Engineer: The target is a putative pre-16S rRNA nuclease from Actinomycetota.

Target sequence: MRALALDLGSKRIGVAVSDSDGRVATPITTIHRSGNRARDHRAVADLVAEWEAEIVVVGLPLSLDGSVGKAAKRALAEVRNLGATLSVPVETYDERLTTVTAERVLVEQQLDGRARRQVVDQVAASIILQAWLDHRANTPPGDTPPDDSSGPMTAVDASDG

Starting minibinder: PPPSPEEWREFYRQLFRTVVSALRRASSEEEMSRAVRRFLRVQSRAVREGRPPSEEAIRRRIYQ

The predicted pose of the binder on its target:
């Protein structure tokens, strides 16, 4: 299963894609926000079609303590719009599981130059996607552990039935 | 034994930090491209082997 991941930033959207086997994530491009969200989402839909992605994964930038801050609320709203626009399922993945959120905030303010920021966005999307692929590969079908896409709900362990 | 989810999280943290540091030091598009290629090699190797390398190995493979 081929998956496409998005790292939704305020100025840019980092994009990564898995190989056809769904094992390895690769950074592919950066979408520059046009100021028109519908146009940006059409660019995402074009990439989904080009790469024949079967699912879109969006990194969810929770605060380090797990709370849903302004960035996470904006990302969730955009995910709903993407879900209405795209012809494939859209999932979220808790970025704290990859620590990308914390590192991204610290380094984005320190990076010099648009080219470096674009590459970091793509790398972040690739790490998020790789973590999601690894989690999915280690999860039995039909018994998916919570990935915290809707908050911290992993406290109660169920049998792997 | 397979690495724990915490070990994978630490690997992704170390990998991301190291790549960003290499990108910050890069003085050309070629150096940035090299850092990305090395990132891909480290990540794909860890996935194929089913275990993350040490922090020292990550730094060696990204910087050299």
């Amino acid at each position: 299963m081929r998956a496409l991941a998005l790292d939704l930033g305020s100025k840019r959207i980092g994009v990564a894609v898995s190989d056809s086997d769904g094992r390895v994530a690769t950074p592919i491009t950066t979408i520059h926000r046009s100021g028109n969200r519908a146009r940006d989402h059409r660019a995402v839909a074009d990439l989904v079609a080009e790469w024949e992605a079967e699912i879109v994964v969006v990194g969810l930038p929770l605060s380090l303590d797990g709370s849903v801050g302004k960035a996470a609320k904006r990302a969730l709203a955009e995910v709903r719009n993407l879900g209405a626009t795209l012809s494939v399922p859209v999932e979220t993945y808790d970025e704290r599981l990859t620590t990308v959120t914390a590192e991204r905030v610290l380094v984005e303010q320190q990076l010099d130059g648009r080219a470096r920021r674009q590459v970091v966005d793509q790398v972040a999307a690739s790490i998020i996607l790789q973590a999601w692929l690894d989690h999915r590969a280690n999860t039995p079908p039909g018994d998916t552990p919570p990935d915290d896409s809707s908050g911290p709900m992993t406290a109660v362990d169920a049998s792997d039935g | 034994p397979p690495p724990s989810p915490e070990e994978w999280r630490e690997f992704y943290r170390q990998l991301f930090r190291t790549v960003v540091s290499a990108l910050r030091r890069a003085s050309s598009e070629e150096e940035m491209s090299r850092a990305v290629r090395r990132f891909l090699r480290v990540q794909s190797r860890a996935v194929r082997e089913g275990r993350p390398p040490s922090e020292e190995a990550i730094r060696r493979r990204i910087y050299q």

Analyst: Every structure and effect described here is a computed prediction, not a measurement.

Engineer: I'm thinking about serine 21 to aspartate with glutamine 43 to glutamate for the binder. Worth it?

Analyst: Probably not; binding is predicted to fall sharply. Ser21 has no steady target contact, while Gln43 hydrogen-bonds to the target's Ala25 backbone and rests against its Gln130. The mutant cannot be placed reliably. Glutamate lacks the amide's hydrogen-bond donor, which may matter, but either replacement could be responsible.

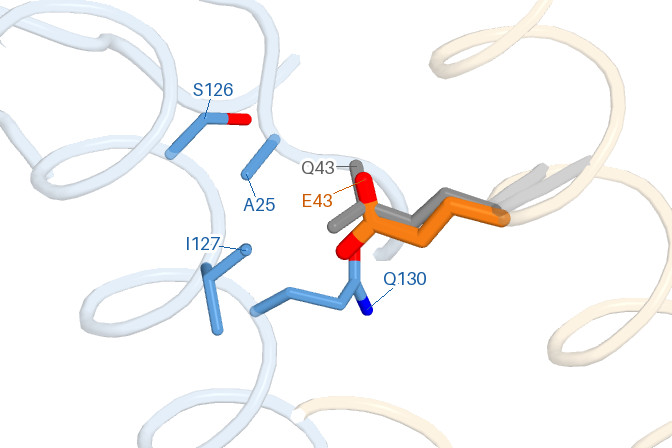
Glutamine 43 to glutamate, overlaid on the earlier pose, with the old side chain gray, the new one orange, and target Ala25, Ser126, Ile127 and Gln130 blue. These views use one predicted model apiece and draw its polar contacts as dashes; the text follows the consensus of the predictions, so the two can differ.

Engineer: What is the impact of valine 42 to leucine?

Analyst: Predicted binding strength decreases. Val42 makes no consistent contact with the target and the mutant's pose is uncertain, so the contacts don't explain the loss.

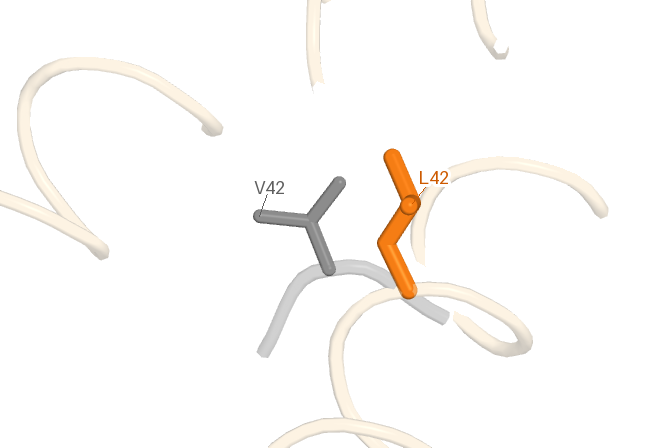
Valine 42 to leucine, with no target residue near enough to draw.

Engineer: Is the arginine 9 to glutamate mutant predicted to bind weaker than the running best, or stronger?

Analyst: Weaker, by the prediction. Arg9 lies against target Leu97, and the mutant has no dependable pose. A shorter, acidic side chain may cover that leucine less well.

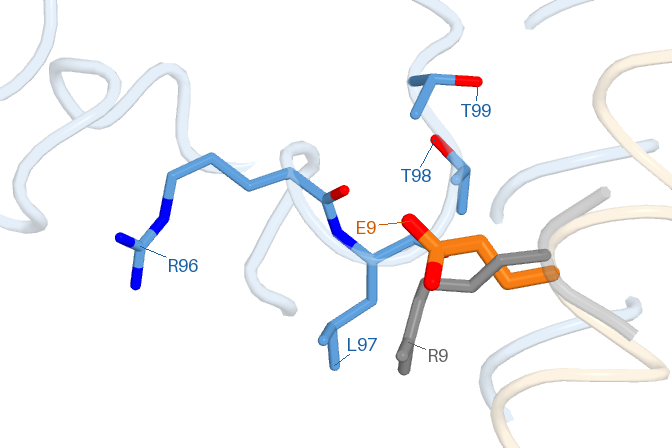
Arginine 9 to glutamate, beside target Arg96, Leu97, Thr98 and Thr99.

Engineer: Is tryptophan 8 to arginine expected to be worse at binding than the running best?

Analyst: No, it's predicted to be better, and it becomes the running best. Trp8 grazes target Asp134, while arginine brushes both Asp134 and Asn138. A positive charge near the aspartate plausibly helps, though these contacts are light.

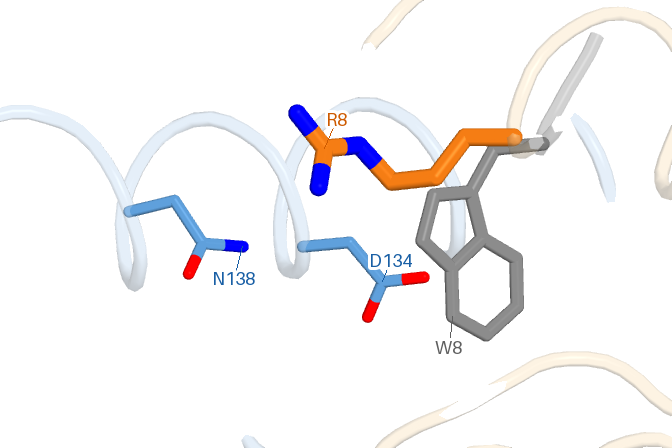
Tryptophan 8 to arginine, near target Asp134 and Asn138.

Engineer: Is valine 20 to isoleucine with leucine 23 to phenylalanine worth making?

Analyst: Probably not; a large fall in binding is predicted. In the binder's first helix, Val20 sits against target Val107 and Val120, while Leu23 meets target Val119 and makes a backbone hydrogen bond to Arg116. No reliable pose emerges for the mutant. The added bulk may crowd this valine patch, though the replacements can't be judged separately.

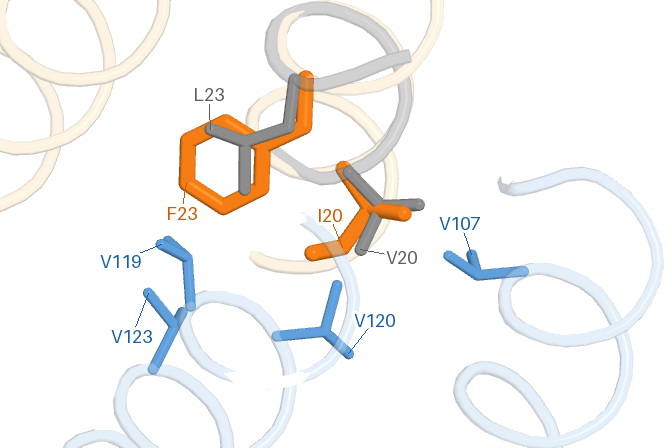
Valine 20 to isoleucine and leucine 23 to phenylalanine, with target Val107, Val119, Val120 and Val123.

Engineer: How does valine 19 to threonine affect predicted binding strength?

Analyst: It is predicted to be about the same, so valine stays. Both side chains rest on target Val123, probably because their shapes are similar. Binder Gln43 loses its hydrogen bond to target Ala25 at no evident cost.

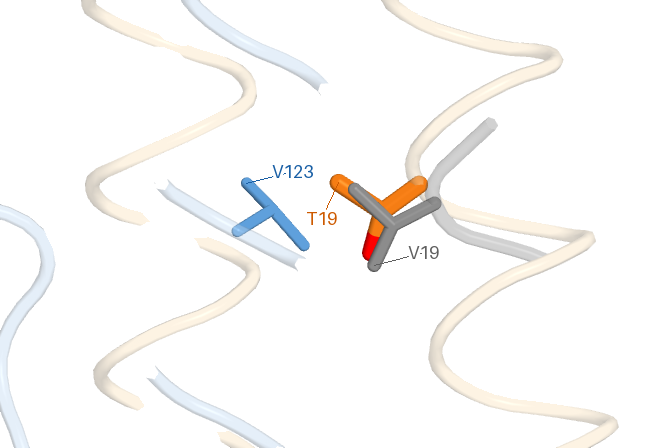
Valine 19 to threonine, beside target Val123.

Engineer: Is phenylalanine 16 to asparagine with glutamine 43 to leucine expected to bind weaker or stronger?

Analyst: Much weaker, the prediction says, and with no trustworthy pose. Phe16 nestles among target Glu103, Val120, Val123, Ala124 and Ile127, a largely nonpolar surface that asparagine should suit poorly. Leucine also cannot make Gln43's hydrogen bonds to target Ala25 and Ser126. Either loss could account for the drop.

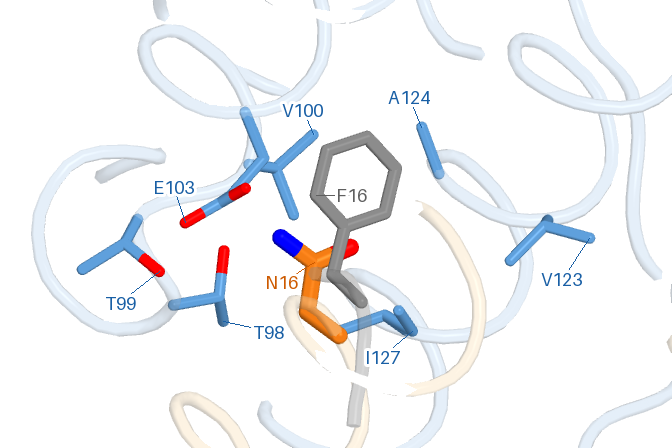
Phenylalanine 16 to asparagine, among target residues including Glu103, Val123, Ala124 and Ile127.

Engineer: Is arginine 9 to lysine with glutamine 43 to histidine worse than the running best?

Analyst: Yes, predicted binding is worse. Lysine only skims target Arg96, Leu97 and Thr99, where arginine packed against Leu97. Histidine keeps the bond to target Ala25 and adds one to Gln130. Elsewhere, binder Phe16 gains target Val107, but Tyr12 loses target Ala131 and Phe39 loses target Ser126. Looser packing may be the cost, though neither replacement is isolated.

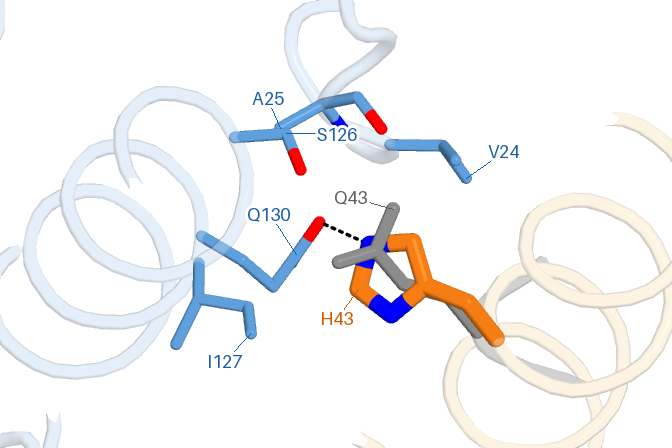
Glutamine 43 to histidine, with target Val24, Ala25, Ser126, Ile127 and Gln130.

Engineer: I'm considering leucine 23 to isoleucine. Worth it?

Analyst: Probably, yes. A gain in binding is predicted, and the replacement is kept. Isoleucine retains the backbone bond to target Arg116 and the contact with Val119, and now also packs against Arg116 and Val120. Binder Phe16 picks up target Val107 too. The size is unchanged, so branching nearer the backbone seems to fit this patch better.

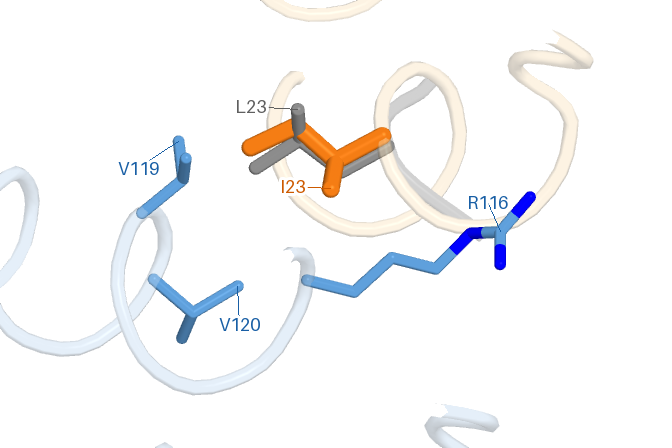
Leucine 23 to isoleucine, beside target Arg116, Val119 and Val120.

Engineer: Identify the impact of arginine 17 to tyrosine.

Analyst: Computed binding strength decreases. Arg17 lies along target Glu103 and forms a salt bridge with it, whereas tyrosine hardly reaches it. Losing the charge pair is the likely cause.

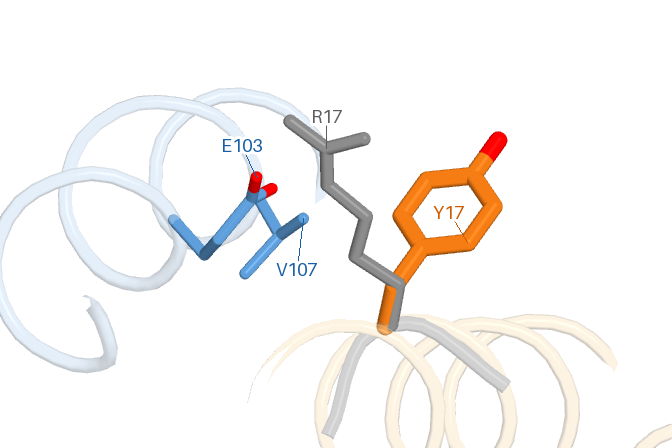
Arginine 17 to tyrosine, near target Glu103 and Val107.

Engineer: Would serine 44 to alanine be predicted to bind weaker or stronger?

Analyst: Probably neither; the predictions are roughly equal, and serine stays. Both residues just brush target Val24, suggesting the hydroxyl contributes little.

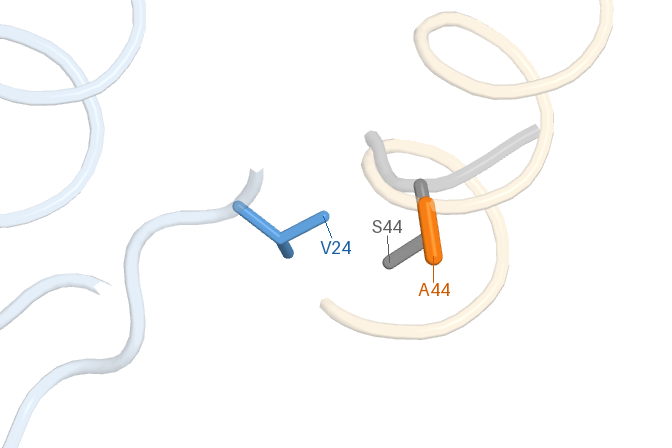
Serine 44 to alanine, next to target Val24.

Engineer: Is leucine 40 to threonine with arginine 41 to alanine expected to be worse at binding?

Analyst: No, it's predicted to be better, and both enter the running best. In the second helix, Leu40 touches target Thr26 and Pro27, while threonine keeps only Thr26. Position 41 has no steady contact either way. Binder Gln43 gains a hydrogen bond to target Ser126, which may help, but the first helix loses packing against target Val107, Leu111 and Gln130. The contacts don't clearly explain the gain.

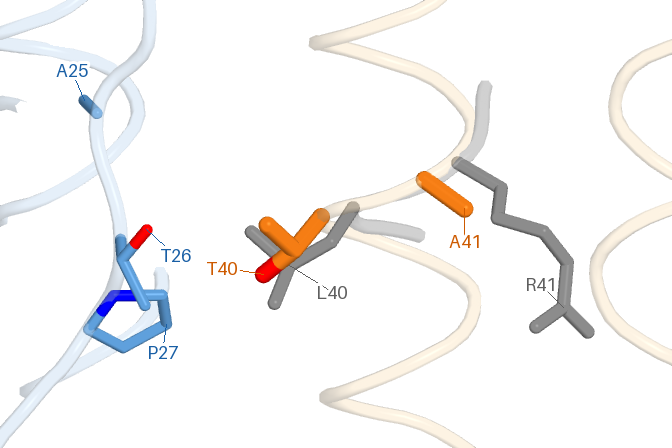
Leucine 40 to threonine and arginine 41 to alanine, with target Ala25, Thr26 and Pro27.

Engineer: What about phenylalanine 39 to alanine with threonine 40 to leucine? Worth it?

Analyst: Probably not; binding is predicted to fall steeply. Phe39 spans target Pro27, Val123, Ser126 and Ile127, and alanine holds none of them. Leucine regains target Pro27, while binder Gln43 loses its bond to Ser126. The missing ring is a plausible cause, but the change at 40 may share the blame.

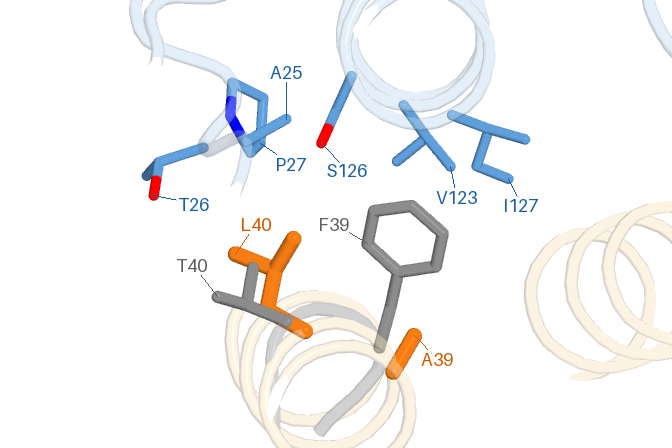
Phenylalanine 39 to alanine and threonine 40 to leucine, with target residues including Thr26, Pro27, Val123 and Ile127.

Engineer: What does arginine 13 to proline do to computed binding strength?

Analyst: It is predicted to decrease. Arg13 forms a salt bridge with target Glu103; proline touches Thr99 and Glu103 but has no charge to offer. Binder Arg8 also loses a hydrogen bond to target Asn138, and Val47 loses contact with target Arg23. Proline may disturb the first helix as well.

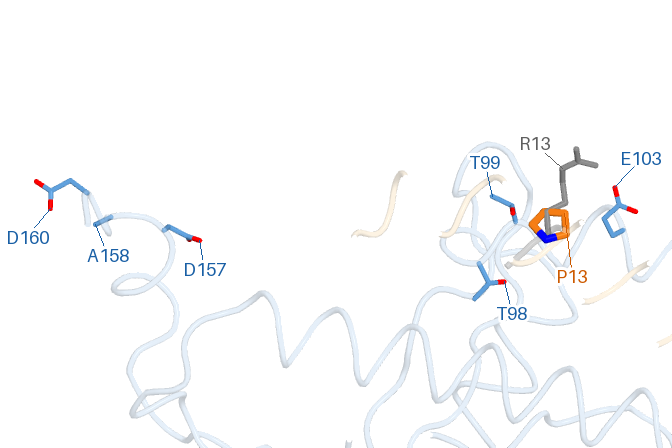
Arginine 13 to proline, with target residues including Thr98, Thr99 and Glu103.

Engineer: Would valine 36 to phenylalanine with phenylalanine 39 to leucine be expected to bind weaker or stronger?

Analyst: Far weaker, by the prediction. Position 36 extends from target Pro27 to Val119, Gln122 and Val123, while Leu39 keeps the old ring's partners except Ser126. Binder Arg24 gains target Leu111 but loses its packing on Gln110 and backbone bond to Arg116. Relocating the ring may shift how the helices sit, despite the new contacts.

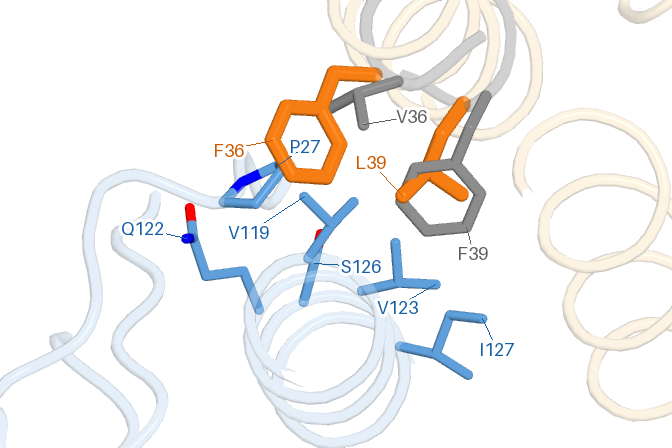
Valine 36 to phenylalanine and phenylalanine 39 to leucine, with target Pro27, Val119, Gln122, Val123, Ser126 and Ile127.

Engineer: Is arginine 17 to glutamate with alanine 26 to glycine worse than the running best?

Analyst: Yes, it's expected to bind worse. Glu17 loses contact with target Glu103, and the salt bridges from binder positions 13 and 17 both disappear, consistent with charge repulsion. Glycine preserves the loop's backbone bond to target Arg116, though its flexibility could also cost something.

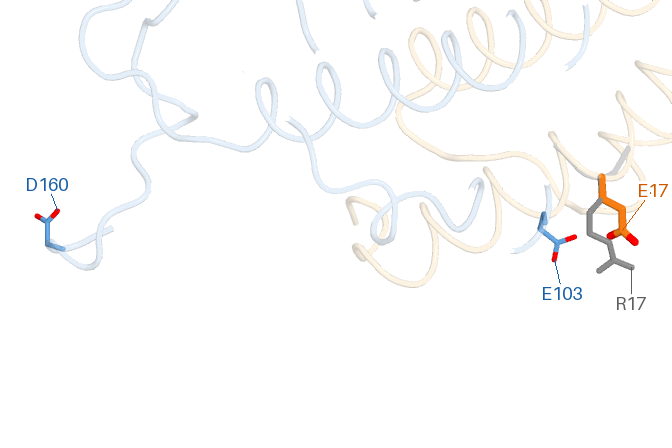
Arginine 17 to glutamate, with target Glu103 and Asp160.

Engineer: I'm thinking about valine 19 to threonine together with serine 44 to alanine. Worth it?

Analyst: Probably, yes. A gain in binding is predicted, and both are kept. Thr19 settles against target Val123, which valine only grazes in the running best. Position 44 rests on target Val24 either way, and binder Phe16 loses target Val100. Each replacement was neutral alone in an earlier design, and these small shifts don't fully explain the gain.

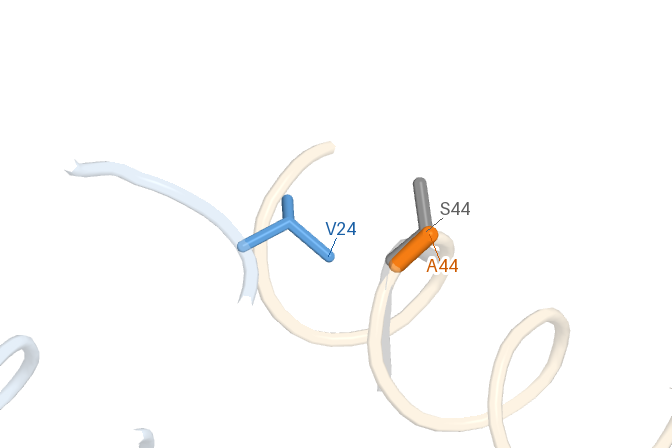
Serine 44 to alanine, beside target Val24.

Engineer: Which design is best overall?

Analyst: That mutant, which is predicted to bind far better than the start. It carries Arg8, Thr19, Ile23, Thr40, Ala41 and Ala44.

Final sequence: PPPSPEERREFYRQLFRTTVSAIRRASSEEEMSRAVRRFTAVQARAVREGRPPSEEAIRRRIYQ

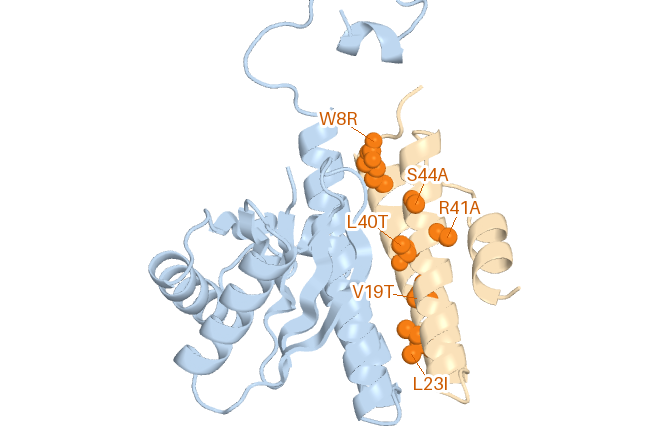
The final complex, with the target pale blue, the binder pale orange, and side chains that differ from the start as orange spheres.

Engineer: What does this target want from a binder?

Analyst: The predictions favor a nonpolar center, with binder Phe16 and Phe39 against target Val123 and Ile127, and compact, branched Val20 and Ile23 on the patch formed by target Val107, Val119 and Val120. Around it, they favor positive charge facing the target's acids: Arg13 and Arg17 at Glu103, and Arg8 at Asp134, a salt bridge in the final model.

Binder Tyr12 also hydrogen-bonds to that aspartate, Arg9 covers target Leu97, and positions 23 and 26 make backbone bonds to target Arg116. Gln43 rests on target Gln130, though its hydrogen bonds come and go. Threonine at 19 and 40 and alanine at 41 and 44 are favored, but their gains appear only in pairs.

The predictions argue against removing the arginines at 9, 13 and 17, putting proline at 13, or using leucine at 42. Mutants that lose either central phenylalanine, enlarge positions 20 and 23, or replace Gln43 also fare poorly, although that evidence comes entirely from double replacements.